A minibinder against muconolactone Delta-isomerase

A tryptophan in a loop is the most distinctive residue of this site on muconolactone Delta-isomerase from Actinomycetes. Around it lie a helix bearing small and branched hydrophobic side chains, several arginines, and loop backbone available for hydrogen bonding. All structures and outcomes described here are computed, and none has been tested by experiment.

Target sequence: MTSHFIVQIELAAPDDLSAETLVSLRAQETVRARELAEAGALIRLWRIPTRWANIGLWAADDEAALRSTLDSLPLRSLMTITISPVVRHPSDPDGDCNQRTDQR

Starting binder, 67 residues: MMSLKEFLENLKEFIKEEYGIDVSVEELEKRYRKNGLVYAGSNEYGELFIVAKEEDGEYYAEIYEFQ

The two are predicted to dock like this:
């Protein structure tokens, strides 16, 4: 059974990590995020403009599994994470599974 | 040979012109002295890391862009 979550991530550069290490971890983050997207765990991802932050739609069996997946991110130690479980809303224009209505 | 302050003023202008990012010279200098990562953040086009360095008395910047 798969659940869905909105995940907010705010990042801050640490005082004690070299710039070279941070650049390398950020490059690894791209690779890891792509792997998670291919696996179906990361569904959507949006940058928050003007901040080093993002919002994503994630899938996992439960919140514990999601946290384990997030812990695998190369930049995890720089992140402050907020997780909100979500389910489809009847007014979602992109996923009406019962019948189409004029909801725009 | 450009001083650190002159270099950082030029870098500030470059960052604003190229990426639309405002950062003070004081903040750039603080970050430079800490570990050289003078900017880490994002805008509507991507994420940006800027590393300022000194080699043989000359200052320069390395710019890393991520989608």
């Amino acid at each position: 059974m798969t659940s869905h979550f909105i995940v907010q991530i705010e990042l801050a550069a640490p005082d004690d990590l070299s710039a070279e290490t941070l650049v390398s971890l950020r490059a690894q983050e791209t690779v890891r995020a792509r792997e998670l997207a291919e696996a179906g765990a990361l569904i959507r991802l949006w940058r928050i403009p003007t901040r080093w932050a993002n919002i994503g739609l994630w899938a996992a069996d439960d919140e514990a599994a999601l946290r384990s997946t997030l812990d695998s991110l190369p930049l995890r130690s720089l992140m402050t994470i907020t997780i909100s479980p979500v389910v489809r809303h009847p007014s979602d224009p992109d996923g009406d599974c019962n019948q189409r209505t004029d909801q725009r | 040979m450009m001083s650190l302050k002159e270099f950082l003023e030029n870098l500030k202008e470059f960052i604003k012109e190229e990426y639309g990012i405002d950062v003070s010279v004081e903040e750039l200098e603080k970050r430079y002295r800490k570990n050289g990562l003078v900017y880490a953040g994002s805008n509507e086009y991507g994420e940006l890391f800027i590393v300022a360095k000194e080699e043989d008395g000359e200052y320069y910047a390395e710019i890393y862009e991520f989608q």

The binder lays a three-stranded sheet against the target's W52 and the helix running through A19, L22, V23, R26 and A27, while its loops reach toward the target's D15, L17 and R47. Each design is made from, and compared with, the best one so far, called the reference. Substitutions always refer to the binder.

1. N35F replaces a loop asparagine that hydrogen-bonds to the backbone of target L17, and A40E replaces a first-strand alanine resting on target W52. The pair is predicted to be deleterious, and no reliable binding mode emerges. Phenylalanine cannot make the side-chain hydrogen bond, and glutamate brings charge and bulk against the indole ring, so either could be responsible.

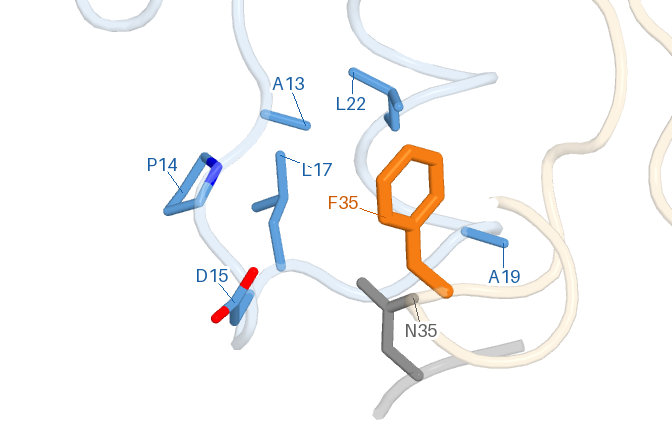
N35F near target P14, D15, L17 and A19, with the old side chain gray, the new one orange and target residues blue. Only one of the repeated predictions is pictured each time, with dashes for its possible hydrogen bonds; the description keeps to bonds found in a majority of the models.

2. L37V shortens a loop leucine lying against target A19, and G46P replaces a loop glycine that only grazes target R47. This design is a poorer predicted binder and cannot be placed with confidence. Valine may fall short of the helix, or proline may distort its loop.

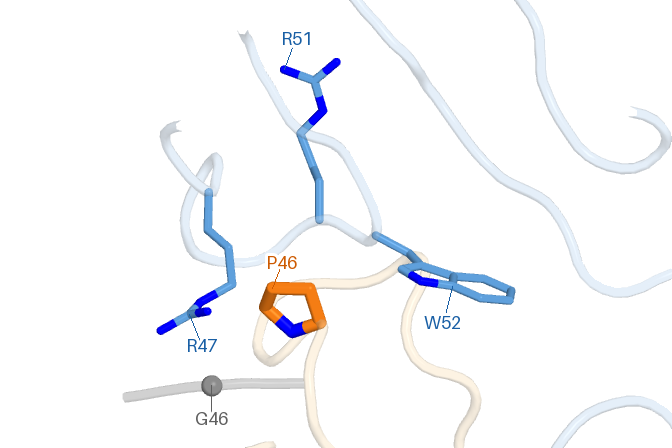
G46P, laid onto the earlier design's pose, near target R47, R51 and W52.

3. Y45D changes a loop tyrosine whose backbone hydrogen-bonds to target R47, while E55K reverses a second-strand charge with no lasting target contact. The combination is predicted to be neutral, and the reference stands. Binder D45 now only brushes target R47, K55 stays clear of the interface, and binder S42 gains a main-chain hydrogen bond with target R51. Neither original side chain appears important.

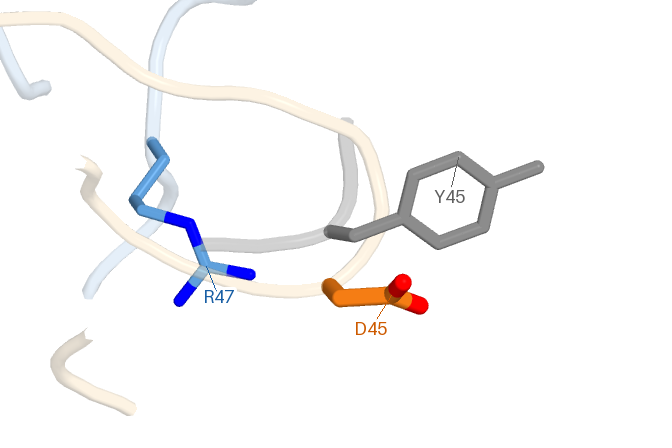
Y45D beside target R47.

4. Y45D is next made alone, at the same backbone contact with target R47. The modelled interface is essentially unchanged, and the substitution is not kept. The hydrogen bond survives, and the backbone of binder E44 adds another to the same arginine. A main-chain contact plausibly has little need of the ring, and the aspartate forms no salt bridge despite the nearby positive charge.

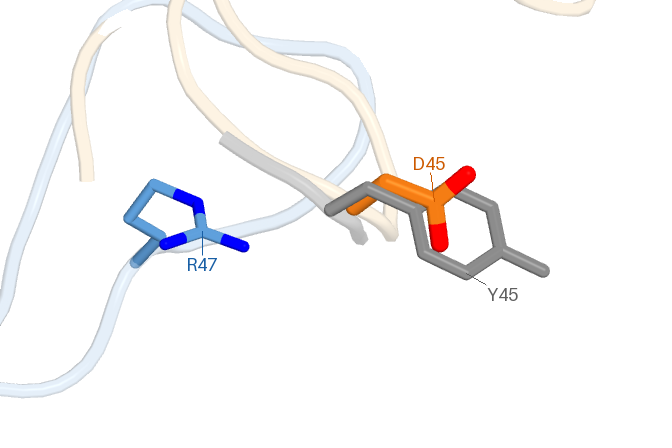
Y45D as a single substitution, with target R47.

5. F66Q replaces a third-strand phenylalanine covering target R26 and A27, and Q67D changes the terminal residue, whose backbone hydrogen-bonds to target R47. The design comes out behind in the prediction, with no dependable pose. Loss of the nonpolar cover over the helix is a likely cause, although this pair does not isolate it.

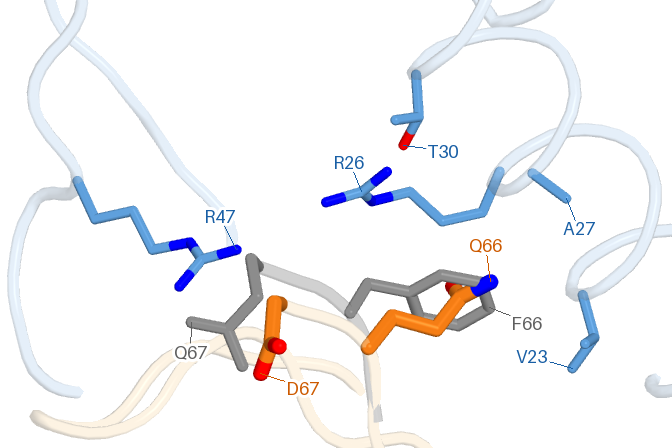
F66Q and Q67D near target V23, R26, A27 and R47.

6. G46P alone alters the glycine at the fringe of target R47. It is computed to be unfavorable, and the binder's placement becomes uncertain. Since glycine offers almost no contact to lose, the cause probably lies in the backbone, where proline restricts rotation and removes an amide hydrogen. This substitution could by itself account for design 2.

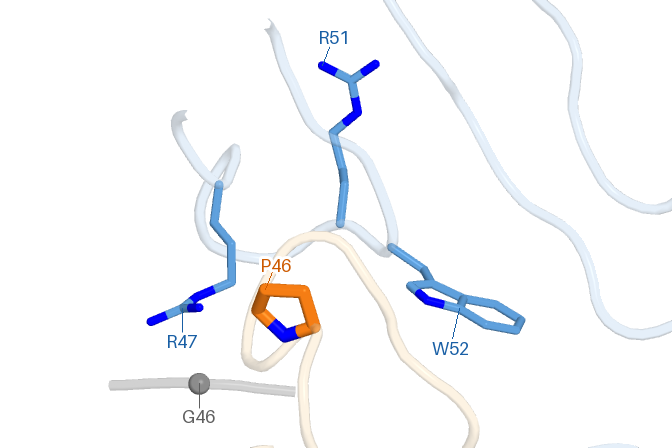
G46P alone, superposed on the earlier design's pose, with target R47, R51 and W52.

7. L28M changes a second-helix residue that makes no regular target contact. S42Q lengthens a first-strand serine that hydrogen-bonds to the backbone of target I48, T50 and R51. The modelled interface improves greatly, and this design becomes the reference. Binder Q42 keeps the bonds to target I48 and R51, gives up the one to T50, and adds bonds to R47 and the A53 backbone. It also lies against target R47, R51 and W52, while binder A40 picks up target A13. Glutamine's reach, with an amide that both donates and accepts, probably explains the gain, since M28 remains outside the interface, but the two are not tested separately.

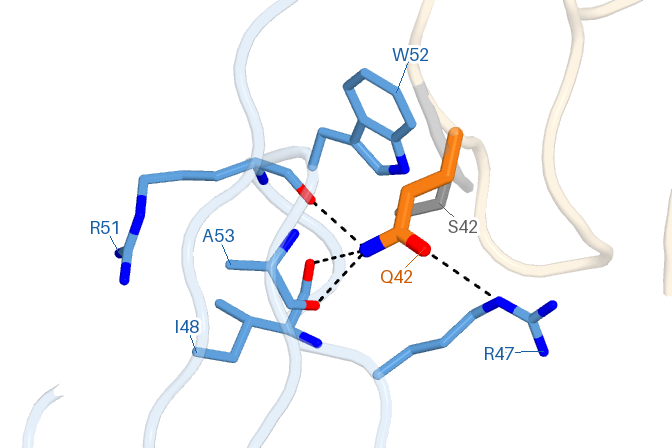
S42Q among target R47, I48, R51, W52 and A53.

8. F49L changes the second-strand residue seated among target L22, V23, R26 and W52. Q67D accompanies it at the terminus, where the backbone now hydrogen-bonds to target R26 and R47. The pair is predicted to be beneficial, and both substitutions pass into the reference. Each position keeps its partners, and binder A40 loses target A13, so the contacts do not explain the gain. Leucine may fit the hollow more easily, or aspartate may complement the neighboring arginines.

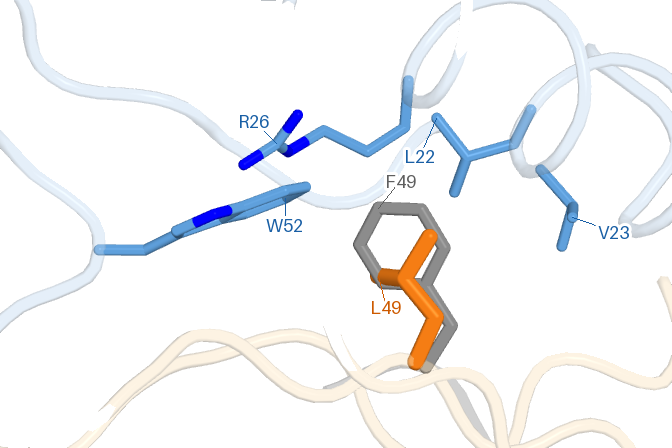
F49L surrounded by target L22, V23, R26 and W52.

9. N43D puts a charge on a loop residue that skims target R47 and P49, and F66Y adds a hydroxyl to the ring over target R26 and A27. The result is a much poorer predicted binder. Binder Y66 retains target R26 but loses A27, and D43 stays marginally in touch with R47 alone. The hydroxyl may be unwelcome against the helix, though the added charge could share the cost.

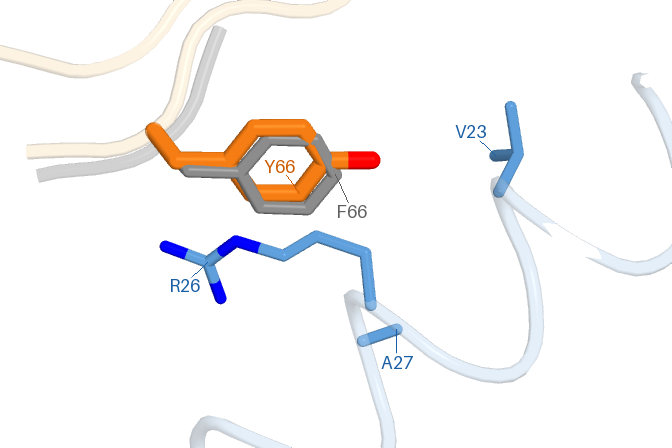
F66Y near target V23, R26 and A27.

10. A40S makes the alanine on target W52 polar, and L49R replaces the leucine between target L22, V23, R26 and W52. The modelled interface deteriorates sharply, leaving no credible arrangement of the complex. An arginine here would bring positive charge into a largely nonpolar hollow beside target R26, which seems the more serious of the two changes.

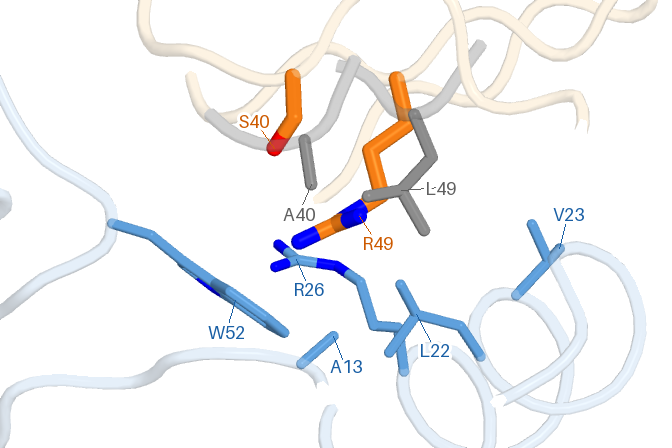
L49R and A40S with target A13, L22, V23, R26 and W52.

11. E44W enlarges a loop residue at the margin of target R47 and P49. E47Y replaces a second-strand glutamate that lies against target R26 and W52, forming a salt bridge with the former and a hydrogen bond with the latter. The design is computed to be strongly unfavorable and has no well-defined pose. Tyrosine cannot supply the charge pairing, and either new ring may crowd the site.

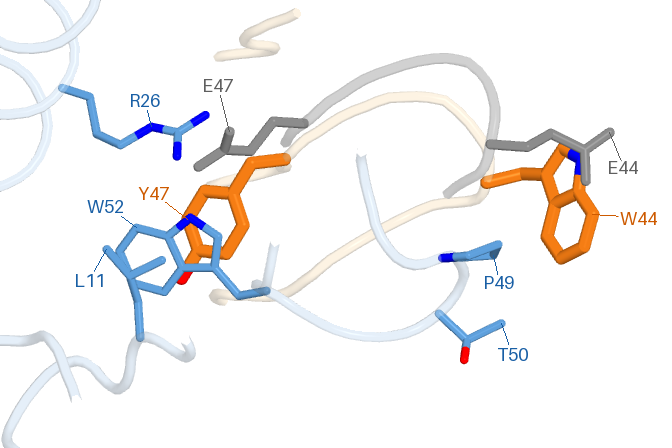
E47Y and E44W near target R26, P49 and W52.

12. L49F restores phenylalanine amid target L22, V23, R26 and W52, while Y64N shrinks a third-strand tyrosine resting on target V23. This design falls behind in the prediction. Both positions keep their partners, but binder L37 loses the contact it has with target L22 in the reference. The result is consistent with a preference for leucine at position 49, or equally with asparagine covering a valine less well than a ring does.

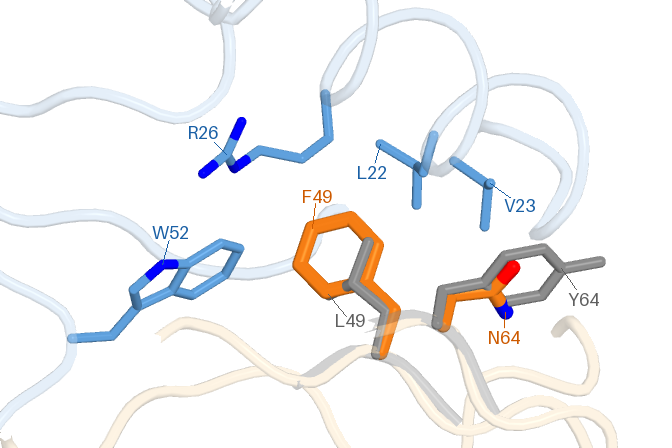
L49F and Y64N against target L22, V23, R26 and W52.

13. F66L alone exchanges the ring over target R26 and A27 for a smaller hydrophobic group. It is predicted to be deleterious. Binder L66 touches only target R26, and binder L49 loses its contact with that arginine. Hydrophobicity is apparently not enough: phenylalanine seems to provide the breadth needed to reach the alanine and support the neighboring packing.

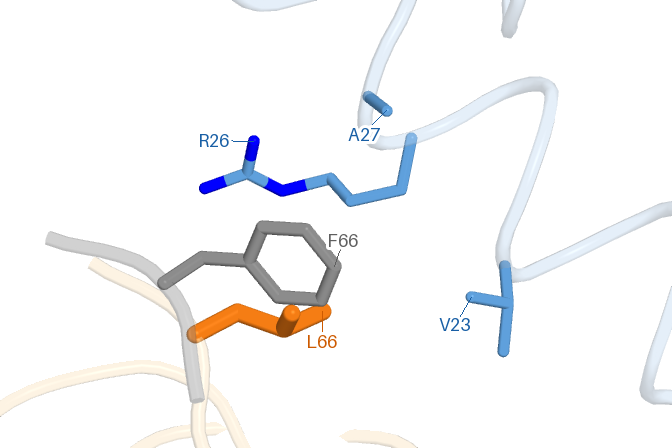
F66L beside target V23, R26 and A27.

14. Q42S returns to serine at the position bonded to target R47 and the backbone of I48, R51 and A53, and G46P again replaces the glycine bordering target R47. The design comes out far behind in the prediction. The binder shifts: S42 has no persistent contact, while P46 meets target R51 and W52 and bonds through its backbone to R26. Binder E47 gains a salt bridge to target R47, but binder N35, L37 and A40 lose target P14, L22 and W52, respectively. The new contacts evidently do not compensate, and both substitutions probably contribute.

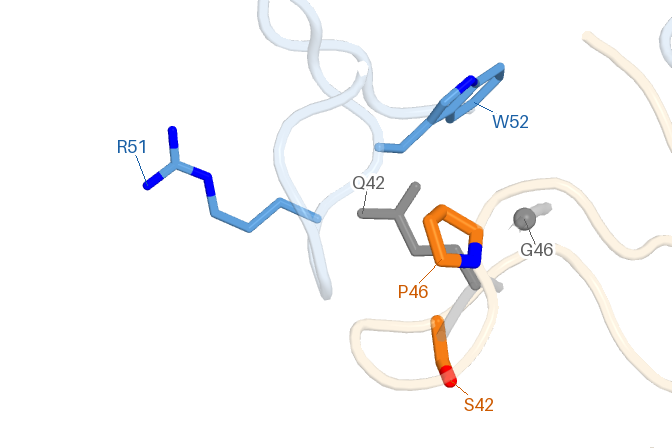
Q42S and G46P, with the old binder laid onto the new pose, near target R51 and W52.

15. Q42Y puts a ring in place of that same hydrogen-bonding glutamine, and G46H adds a side chain at the edge of target R47. The modelled interface deteriorates greatly. Binder Y42 lies against target R47, R51, W52 and A53 but hydrogen-bonds only to the A53 backbone, while H46 remains peripheral. This suggests that filling the space cannot replace the amide's bonds, although histidine's share is unknown.

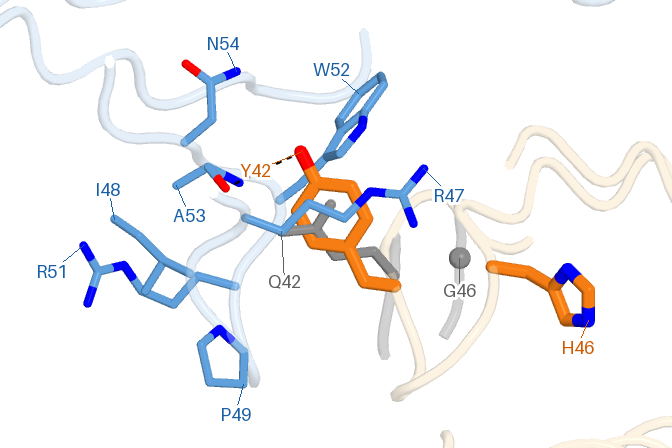
Q42Y and G46H with target R47, I48, R51, W52 and A53.

16. N35K replaces the asparagine that now bonds to the backbone of target P14 and L17, and E47M removes the carboxylate shared by target R26 and W52. The pair is predicted to be highly deleterious, with no trustworthy docking. Methionine offers similar length without the charge, and lysine poorly mimics a short amide, so polar anchors are probably lost in both places.

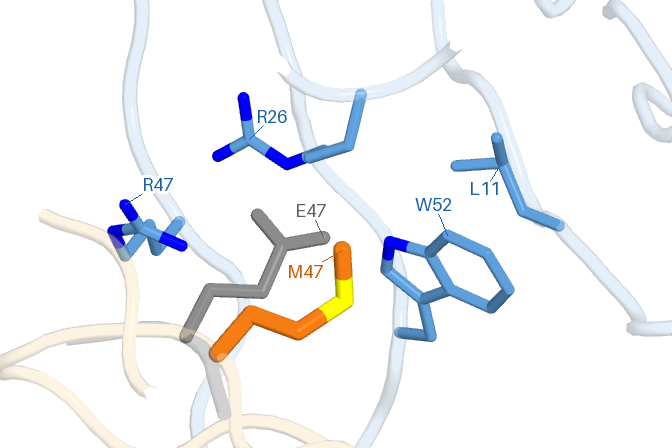
E47M near target R26, R47 and W52.

17. K34M removes the second-helix lysine's salt bridge with target D15, and L37E puts an acid in place of the leucine on target L22. The design is a far poorer predicted binder, and its position is unresolved. Losing the ion pair, setting a charge against a hydrophobic residue, or both could be the cause.

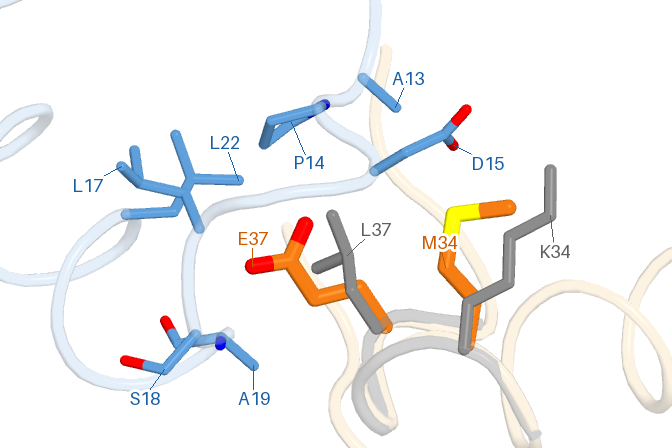
L37E and K34M, laid onto the earlier design's pose, near target D15, A19 and L22.

18. E44D shortens the glutamate on the outskirts of target R47 and P49, and E47S trims the one engaging target R26 and W52. The pair is computed to be unfavorable. Binder D44 stays peripheral, while S47 keeps a hydrogen bond to target R26 but has neither the salt bridge nor contact with W52. Binder L49 also loses the tryptophan. Serine seems too short, and lacks the charge, to do the glutamate's work.

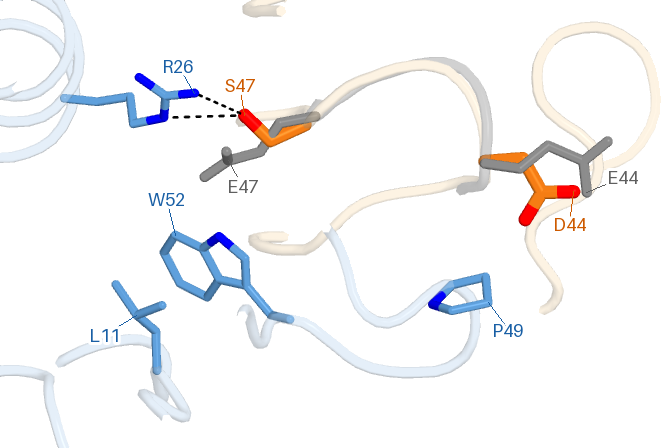
E47S and E44D with target R26, P49 and W52.

19. G46M alone gives a long, flexible side chain to the position that just reaches target R47. The modelled interface improves, and the substitution is kept. Binder M46 still makes only glancing contact, and the backbone of binder D67 loses its bond to target R47, so the contacts offer no explanation. Methionine may steady the loop without the constraints that proline imposes.

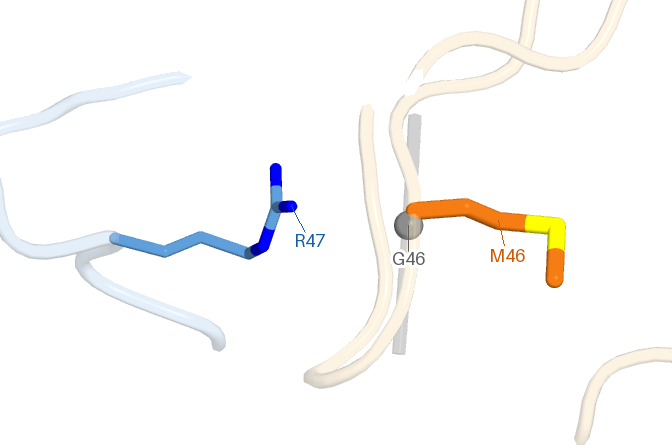
G46M next to target R47.

The best design carries L28M, S42Q, G46M, F49L and Q67D. It is a far better predicted binder than the starting sequence, and its interface is modelled with confidence.

Final sequence: MMSLKEFLENLKEFIKEEYGIDVSVEEMEKRYRKNGLVYAGQNEYMELLIVAKEEDGEYYAEIYEFD

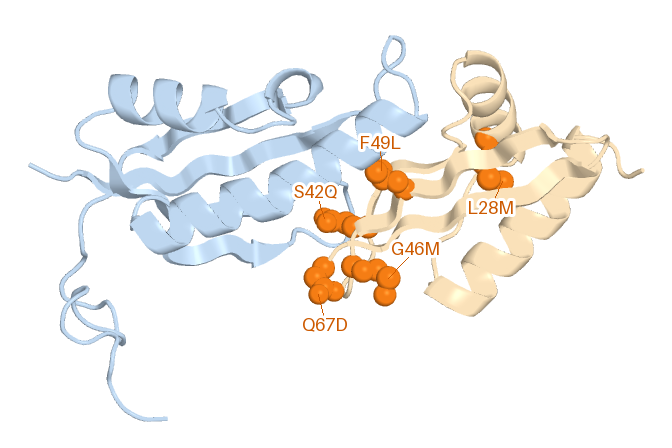
The final complex, with the target pale blue, the binder pale orange and the side chains that differ from the start as orange spheres.

The predictions favor a binder that surrounds the target's W52 and R26 with both polar and nonpolar partners. Glutamine at binder position 42 reaches target R47 and the loop backbone around the tryptophan, and glutamate at position 47 links R26 with W52. Against the target helix they favor leucine at binder position 49, phenylalanine at 66 and the retained V51 and Y64, with a small alanine at 40 on the tryptophan. At the other end of the site, binder K34 pairs with target D15, N35 bonds to loop backbone and L37 covers target L22. Most of these preferences rest on paired substitutions, and V51 is never varied.

Binder positions 45 and 55 appear tolerant, and position 46 favors methionine. The clearest things to avoid are proline at 46 and leucine at 66, each unfavorable on its own in the prediction. The paired results also argue against charge at the nonpolar positions 37, 40 and 49, polar groups at 66, and giving up the amide at 42 or the carboxylate at 47.